The target was a phage protein from bacteria.

Target sequence: MSDTLFDEAMLREIVANQLSERNPPHTTATLLRLTMKGMSRDEATDYIVCALAAELMAMEADGAPFNLERYQGFLDTLPEMPWADDEE

Starting nanobody, numbered sequentially along the chain: QVQLVESGGALVQPGGSLRLSCAASGFTVRFSSMRWYRQAPGKEREWVAYIRPLGGRTSYEDSVKGRFTISRDDARNTVYLQMNSLKPEDTAVYYCAKKENPYSSGEDYSWGQGTQVTVSS

In silico complex, binder last:
Amino acid sequence: MSDTLFDEAMLREIVANQLSERNPPHTTATLLRLTMKGMSRDEATDYIVCALAAELMAMEADGAPFNLERYQGFLDTLPEMPWADDEE
Amino acid sequence: QVQLVESGGALVQPGGSLRLSCAASGFTVRFSSMRWYRQAPGKEREWVAYIRPLGGRTSYEDSVKGRFTISRDDARNTVYLQMNSLKPEDTAVYYCAKKENPYSSGEDYSWGQGTQVTVSS
Repeated sequence: MSDTLFDEAMLREIVANQLSERNPPHTTATLLRLTMKGMSRDEATDYIVCALAAELMAMEADGAPFNLERYQGFLDTLPEMPWADDEE
Repeated sequence: QVQLVESGGALVQPGGSLRLSCAASGFTVRFSSMRWYRQAPGKEREWVAYIRPLGGRTSYEDSVKGRFTISRDDARNTVYLQMNSLKPEDTAVYYCAKKENPYSSGEDYSWGQGTQVTVSS
């Protein structure tokens, strides 16, 4: 089984493509929201990469294609990451 | 493919120290929540510590606070558990864990094989 989780460089490239193409537009909106609240662009990008990683993990668990609505949901929680903070 | 390989478990005397390592592959530790669990003989597996992605905020089970420190080396894709002031009740198999499904409320983790820590005089 090949690795379906991407390394850091690949994840960052995917996010960069989303931002440059504004596709999905929600990714660019999230970057603006985070940076307008005082986060650096690099830090905001790191958070967006975490949300992308969460969607890729969910895709692998489900055996399903990329779910845009779910990804947008992860983005909306940032800078909180409820999937990463699992209580006990 | 996700793999977690724990190491560093040993027999130590009470009051001693150990550092456990968890070498990870198939995913990027920096962007994942990483956890340590332990299981003593005849007991259920219990949570010990976790470290958040990115900034690395940490949390600990009450009985190990001030004695154990979870950390990671993102360049080596490795998680650590520094255990100080060890007590006989810390005797257990220690497991590194990564959550597999962000939607699951249940125990849906990838686990390592575990490493045995024994604290005995």

Every statement about binding came from a computed assessment of a predicted interface; neither structures nor outcomes were measured.

## Trial 1: Asn101

Leucine in place of Asn101, in CDR3 of the starting template, was predicted to be neutral. Leucine kept the contact with target Ala61 and added Ala58, but binder Pro102 lost its packing against target Ala54 and Met57, so gains and losses may have cancelled. The template was retained.

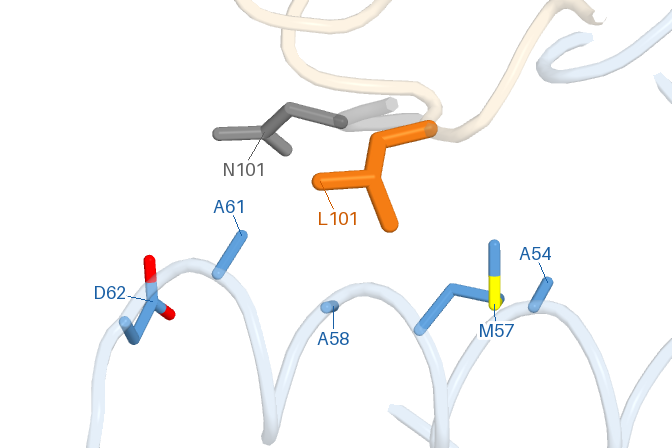
Leucine (orange) in place of Asn101 (gray), with target Met57, Ala58 and Ala61 (blue). These views use one predicted model apiece and draw its polar contacts as dashes; some don't hold up in repeat predictions, and the text doesn't count them.

## Trial 2: Ser33

With methionine in place of Ser33 in CDR1, predicted affinity fell. Both residues lay against target Ala84, but only serine hydrogen-bonded to its backbone. The added bulk apparently did not make up for that bond.

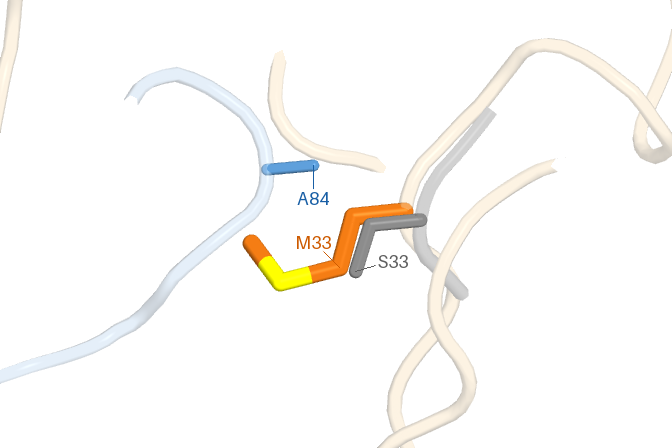
Methionine in place of Ser33, beside target Ala84.

## Trial 3: Pro102

Tryptophan in place of Pro102 in CDR3 was strongly disfavored by the calculation. Proline had nestled among target Ala54, Met57, Ala58, Phe74 and Trp83, a nonpolar helical surface probably too confined for an indole. The variant could not be placed reliably.

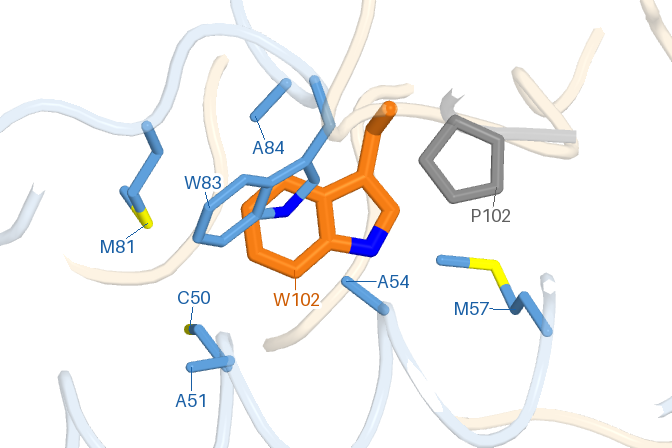
Tryptophan in place of Pro102, overlaid on the template's pose, with target Ala54, Met57 and Trp83.

## Trial 4: Tyr50 and Leu54

Phenylalanine in place of Tyr50 and tryptophan in place of Leu54, both in CDR2, scored far below the template. Tyr50 had only grazed target Asp85 and Asp86, whereas Leu54 had rested on target Asp46, Tyr47 and Cys50. No dependable complex emerged, and the two effects could not be separated.

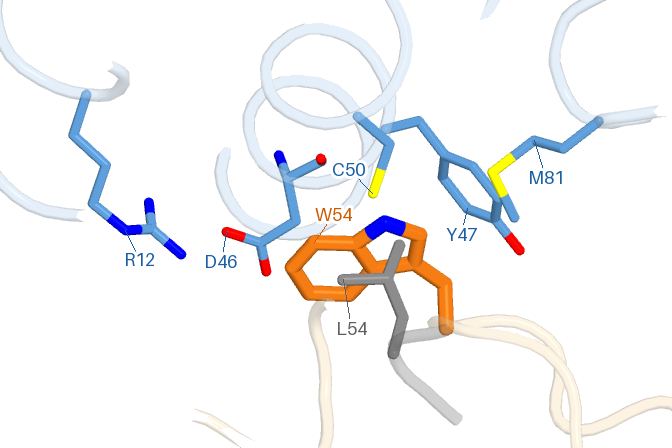
Tryptophan in place of Leu54, with target Asp46, Tyr47 and Cys50.

## Trial 5: Pro102

Methionine in place of Pro102 was predicted to be highly deleterious. The binding geometry became uncertain, suggesting that the target surface around Met57 and Trp83 needed proline's compact, rigid ring as well as its nonpolar character.

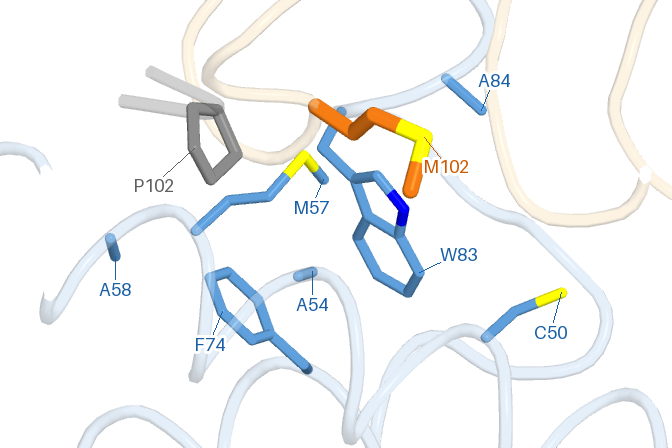
Methionine in place of Pro102, overlaid on the template's pose, with target Met57, Phe74 and Trp83.

## Trial 6: Phe31

Proline in place of Phe31 in CDR1 sharply lowered predicted affinity. The phenyl ring had covered target Glu8, Val49 and Cys50, and the variant had no trustworthy placement. Lost packing or a distorted loop could have been responsible.

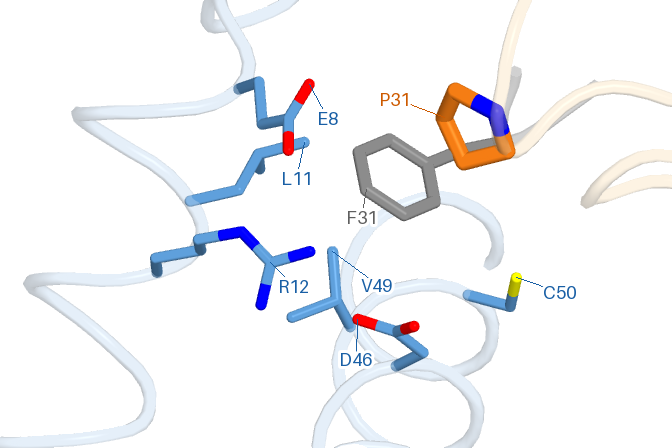
Proline in place of Phe31, overlaid on the template's pose, with target Glu8, Val49 and Cys50.

## Trial 7: Phe31 and Tyr103

Aspartate in place of Phe31, combined with tryptophan in place of Tyr103, was heavily disfavored by the calculation. Tyr103 had leaned on target Arg70 and Phe74; the new contacts could not be modelled reliably. A carboxylate near target Glu8 may have been repelled, but neither substitution was tested alone.

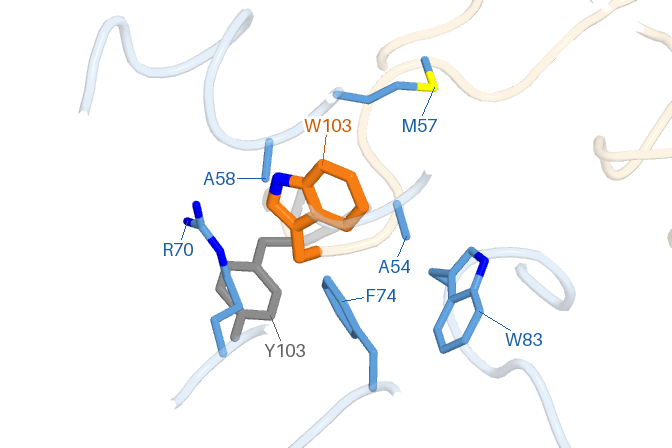
Tryptophan in place of Tyr103, with target Arg70 and Phe74.

## Trial 8: Phe27

Leucine in place of Phe27 in CDR1 scored level with the template and was not kept. Phenylalanine had made no consistent contact, and leucine only brushed target Thr4 and Met57. New contacts elsewhere, including binder Lys98 against target Met57, brought no net advantage.

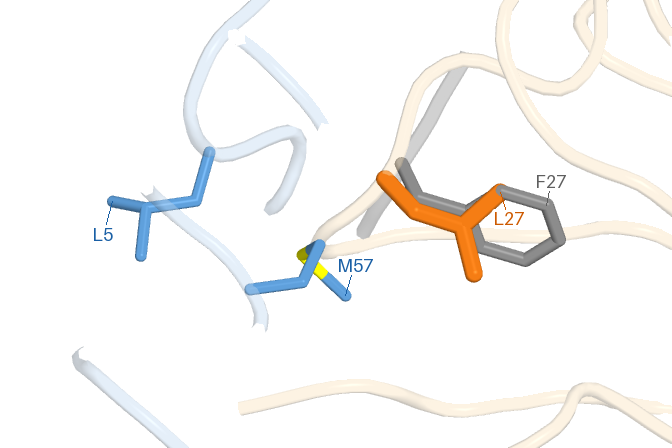
Leucine in place of Phe27, with target Leu5 and Met57.

## Trial 9: Arg30

With proline in place of Arg30 in CDR1, predicted affinity fell steeply. Arginine had formed a salt bridge with target Asp46, despite lying near the like charge of target Arg12. The variant found no well-defined position, perhaps because proline both removed that bridge and constrained the backbone.

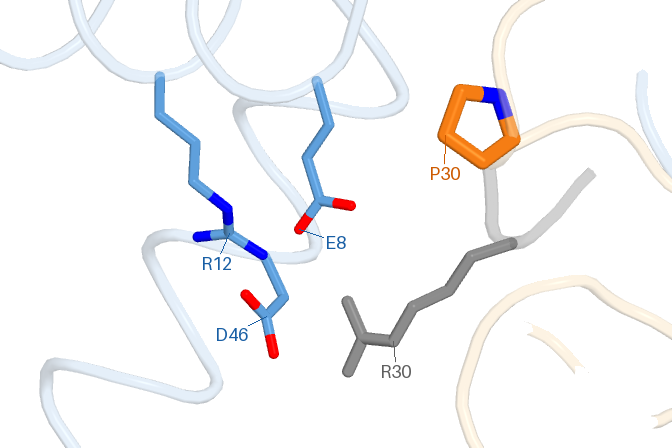
Proline in place of Arg30, with target Arg12 and Asp46.

## Trial 10: Glu100

Lysine in place of Glu100 in CDR3 was predicted to be strongly beneficial, and the variant became the template. Local contacts did not explain this, since both residues merely skimmed target Met57 and Ala61. The charge reversal plausibly suited an acidic target. Elsewhere, binder Tyr50 gained a hydrogen bond to the backbone of target Ala84, and binder Arg52 gained bonds to target Tyr47 and the Pro79 backbone.

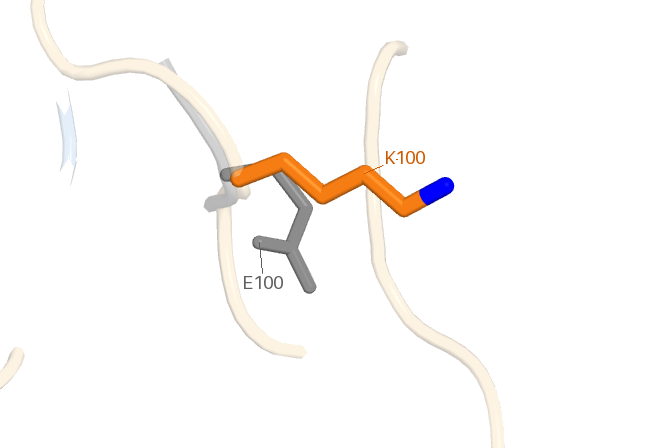
Lysine in place of Glu100, with no target residue near enough to be drawn.

## Trial 11: Pro53

Phenylalanine in place of Pro53 in CDR2 scored far below the new template. It kept proline's contacts with target Met81 and Ala84 and added Cys50, but the binder shifted. Binder Phe27 left target Phe6, and binder Thr28 lost its hydrogen bonds to the target backbone at Phe6 and Glu8. The larger ring seemingly fitted at the expense of CDR1.

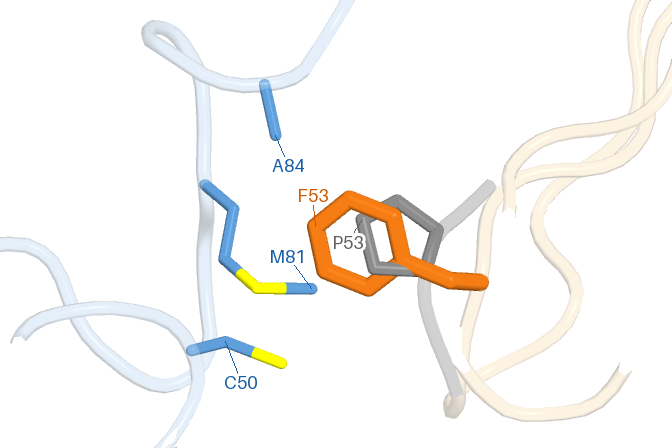
Phenylalanine in place of Pro53, with target Cys50, Met81 and Ala84.

## Trial 12: Arg52 and Tyr109

Tyrosine in place of Arg52 and histidine in place of Tyr109 together caused a large fall in predicted affinity. Tyr52 bonded to the backbone of target Met81 and reached Ala84 and Asp85, but lacked arginine's hydrogen bonds to target Tyr47 and Pro79. His109 lost a marginal contact with target Glu88. Either change could have contributed.

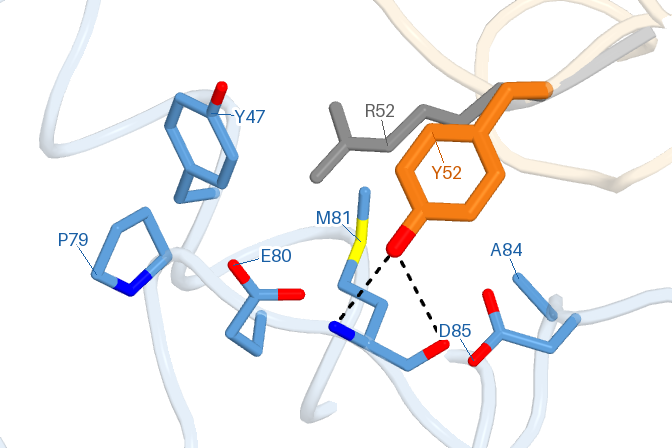
Tyrosine in place of Arg52, with target Tyr47, Pro79 and Met81.

## Trial 13: Tyr109

Glutamine in place of Tyr109 in CDR3 was predicted to be deleterious. The faint contact with target Glu88 vanished, and binder Arg52 disengaged from target Tyr47, Pro79 and Met81, which suggested an indirect effect.

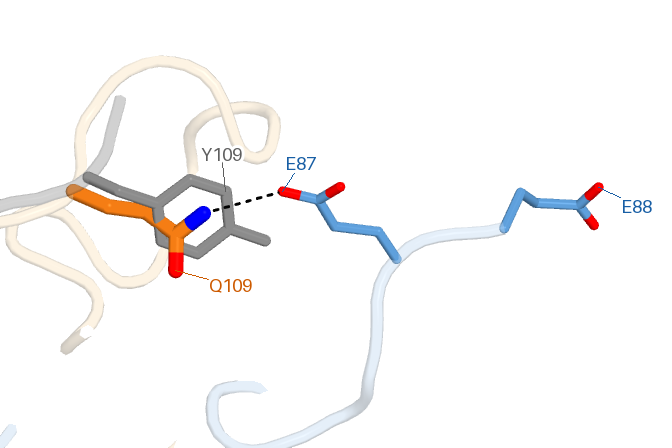
Glutamine in place of Tyr109, with target Glu87 and Glu88.

## Trial 14: Tyr50 and Leu54

Asparagine in place of Tyr50, with isoleucine in place of Leu54, was strongly disfavored by the calculation. Isoleucine preserved leucine's contacts, but the short asparagine lost tyrosine's hydrogen bond and packing along target Ala84 to Asp86. Binder Arg52 also lost its hydrogen bonds. The contacts pointed toward position 50, although the pairing left this unproven.

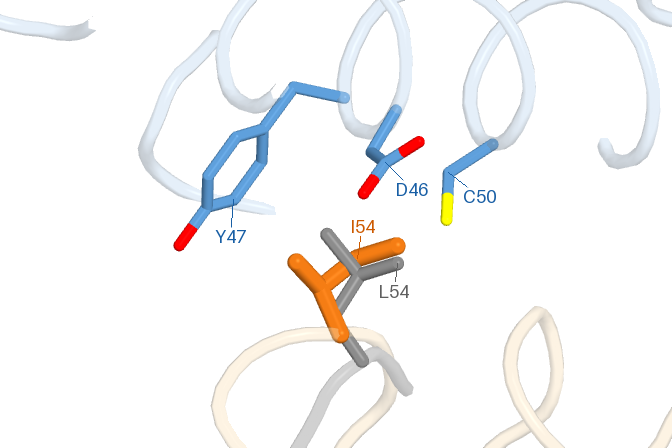
Isoleucine in place of Leu54, with target Asp46, Tyr47 and Cys50.

## Trial 15: Arg52 and Pro102

Leucines in place of both Arg52 and Pro102 scored far below the template. Leu52 touched target Ala84 but could not supply arginine's hydrogen bonds, and Leu102 retained only target Met57 from proline's broad footprint. The binder moved, forming some new contacts while its Thr28 lost hold of the target backbone.

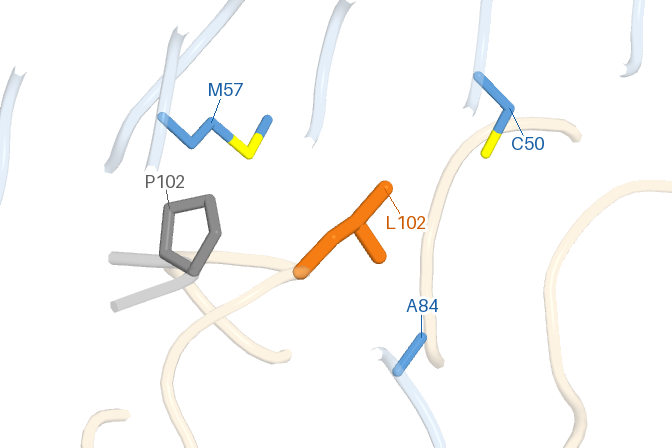
Leucine in place of Pro102, with the template overlaid on the new pose, near target Cys50, Met57 and Ala84.

## Trial 16: Tyr103

Glycine in place of Tyr103 left predicted affinity about the same, and the template stood. Packing against target Arg70 and Phe74 largely disappeared, while binder Asn101 gained contact with target Ala58. The aromatic ring thus appeared dispensable.

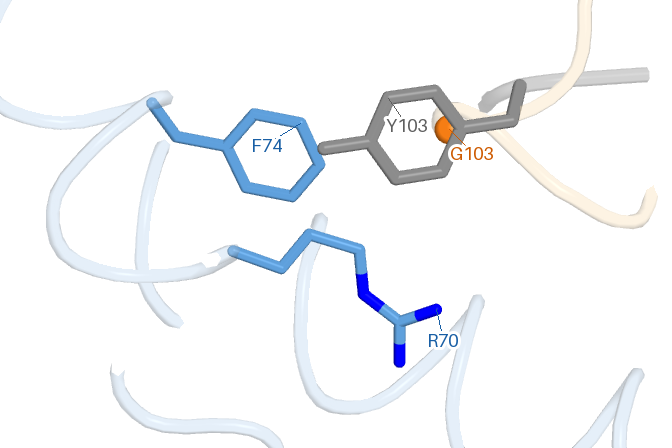
Glycine in place of Tyr103, with target Arg70 and Phe74.

## Trial 17: Tyr103

With alanine in place of Tyr103, predicted affinity rose, and the substitution joined Lys100 in the template. Alanine gave up target Phe74 but, unlike glycine, still met Arg70. Binder Lys98 and Asn101 gained packing against target Met57 and Ala58, respectively. A methyl group may have let the loop settle without glycine's flexibility.

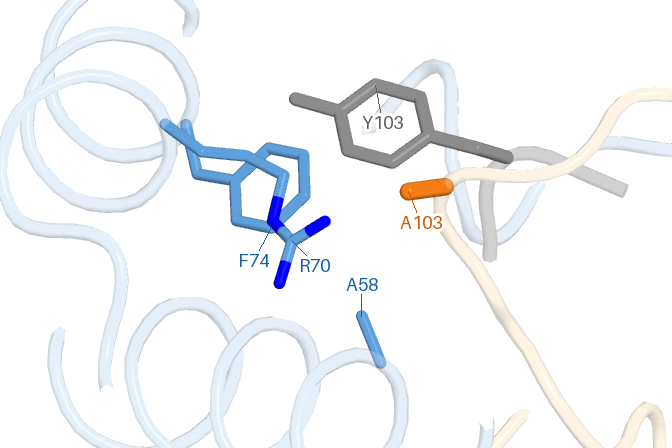
Alanine in place of Tyr103, with target Ala58, Arg70 and Phe74.

## Trial 18: Ser33 and Pro102

Tryptophan in place of Ser33 and methionine in place of Pro102 were predicted to be severely deleterious together. They removed the hydroxyl bonded to target Ala84 and the ring seated against target Met57 and Trp83, leaving no credible complex. Met102 had been damaging alone, so the share of Trp33 was unknown.

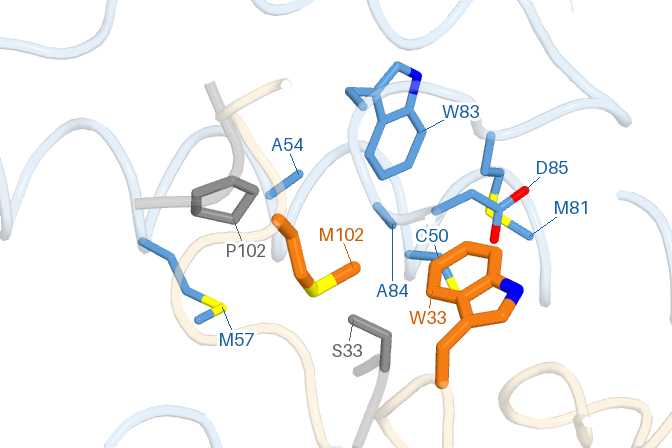
Tryptophan in place of Ser33 and methionine in place of Pro102, with target Met57, Trp83 and Ala84.

## Trial 19: Phe31 and Glu107

Tyrosine in place of Phe31, with arginine in place of Glu107, was favored by the calculation, and both were kept. Tyr31 preserved the ring's packing, reached target Leu11 and hydrogen-bonded to target Glu8. Arg107 turned a like-charge encounter with target Glu88 into a salt bridge. Binder Arg35, Trp47 and Tyr50 gained contacts around target Asp85 and Asp86, although Tyr50 lost a hydrogen bond to Asp85. Neither substitution could be credited separately.

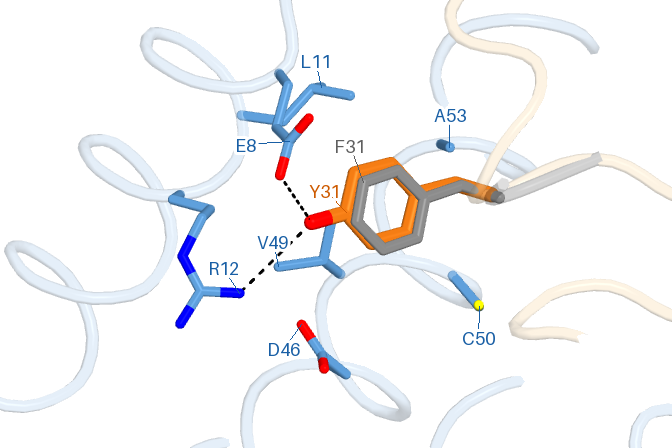
Tyrosine in place of Phe31, with target Glu8, Leu11, Val49 and Cys50.

## The resulting design

The best design carried Tyr31, Lys100, Ala103 and Arg107, and its predicted affinity was far above that of the starting nanobody.

Final sequence: QVQLVESGGALVQPGGSLRLSCAASGFTVRYSSMRWYRQAPGKEREWVAYIRPLGGRTSYEDSVKGRFTISRDDARNTVYLQMNSLKPEDTAVYYCAKKKNPASSGRDYSWGQGTQVTVSS

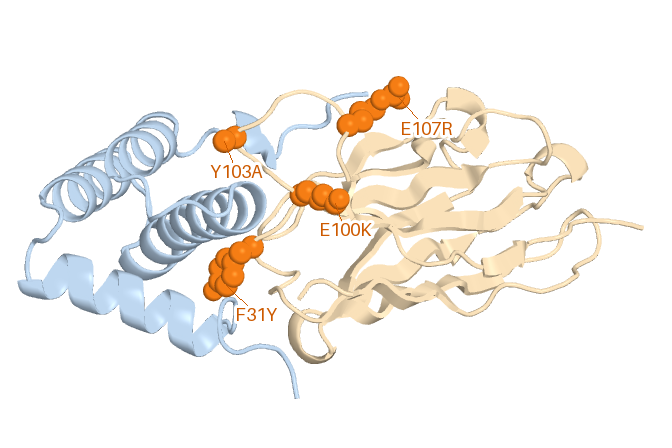
The final complex, with the target pale blue, the binder pale orange and the substituted side chains as orange spheres.

## What the predictions favored

Against the target's helices, the predictions favored a compact proline at binder position 102, an aromatic ring at 31 and an arginine at 30 paired with target Asp46. An aliphatic side chain at binder position 54 covered target Tyr47 and Cys50, though it was never varied alone, and alanine was preferred to tyrosine at 103.

Along the target's C-terminal stretch, the favored binder kept small residues at 33 and 53, hydrogen-bonding Tyr50 and Arg52, and the peripheral Tyr109. Positive charge in place of glutamate appeared to suit this acidic target, clearly at binder position 100 and possibly at 107.

The calculations argued against added bulk at binder positions 33, 53 and 102, proline at 30 or 31, and changes that cost Arg52 its hydrogen bonds.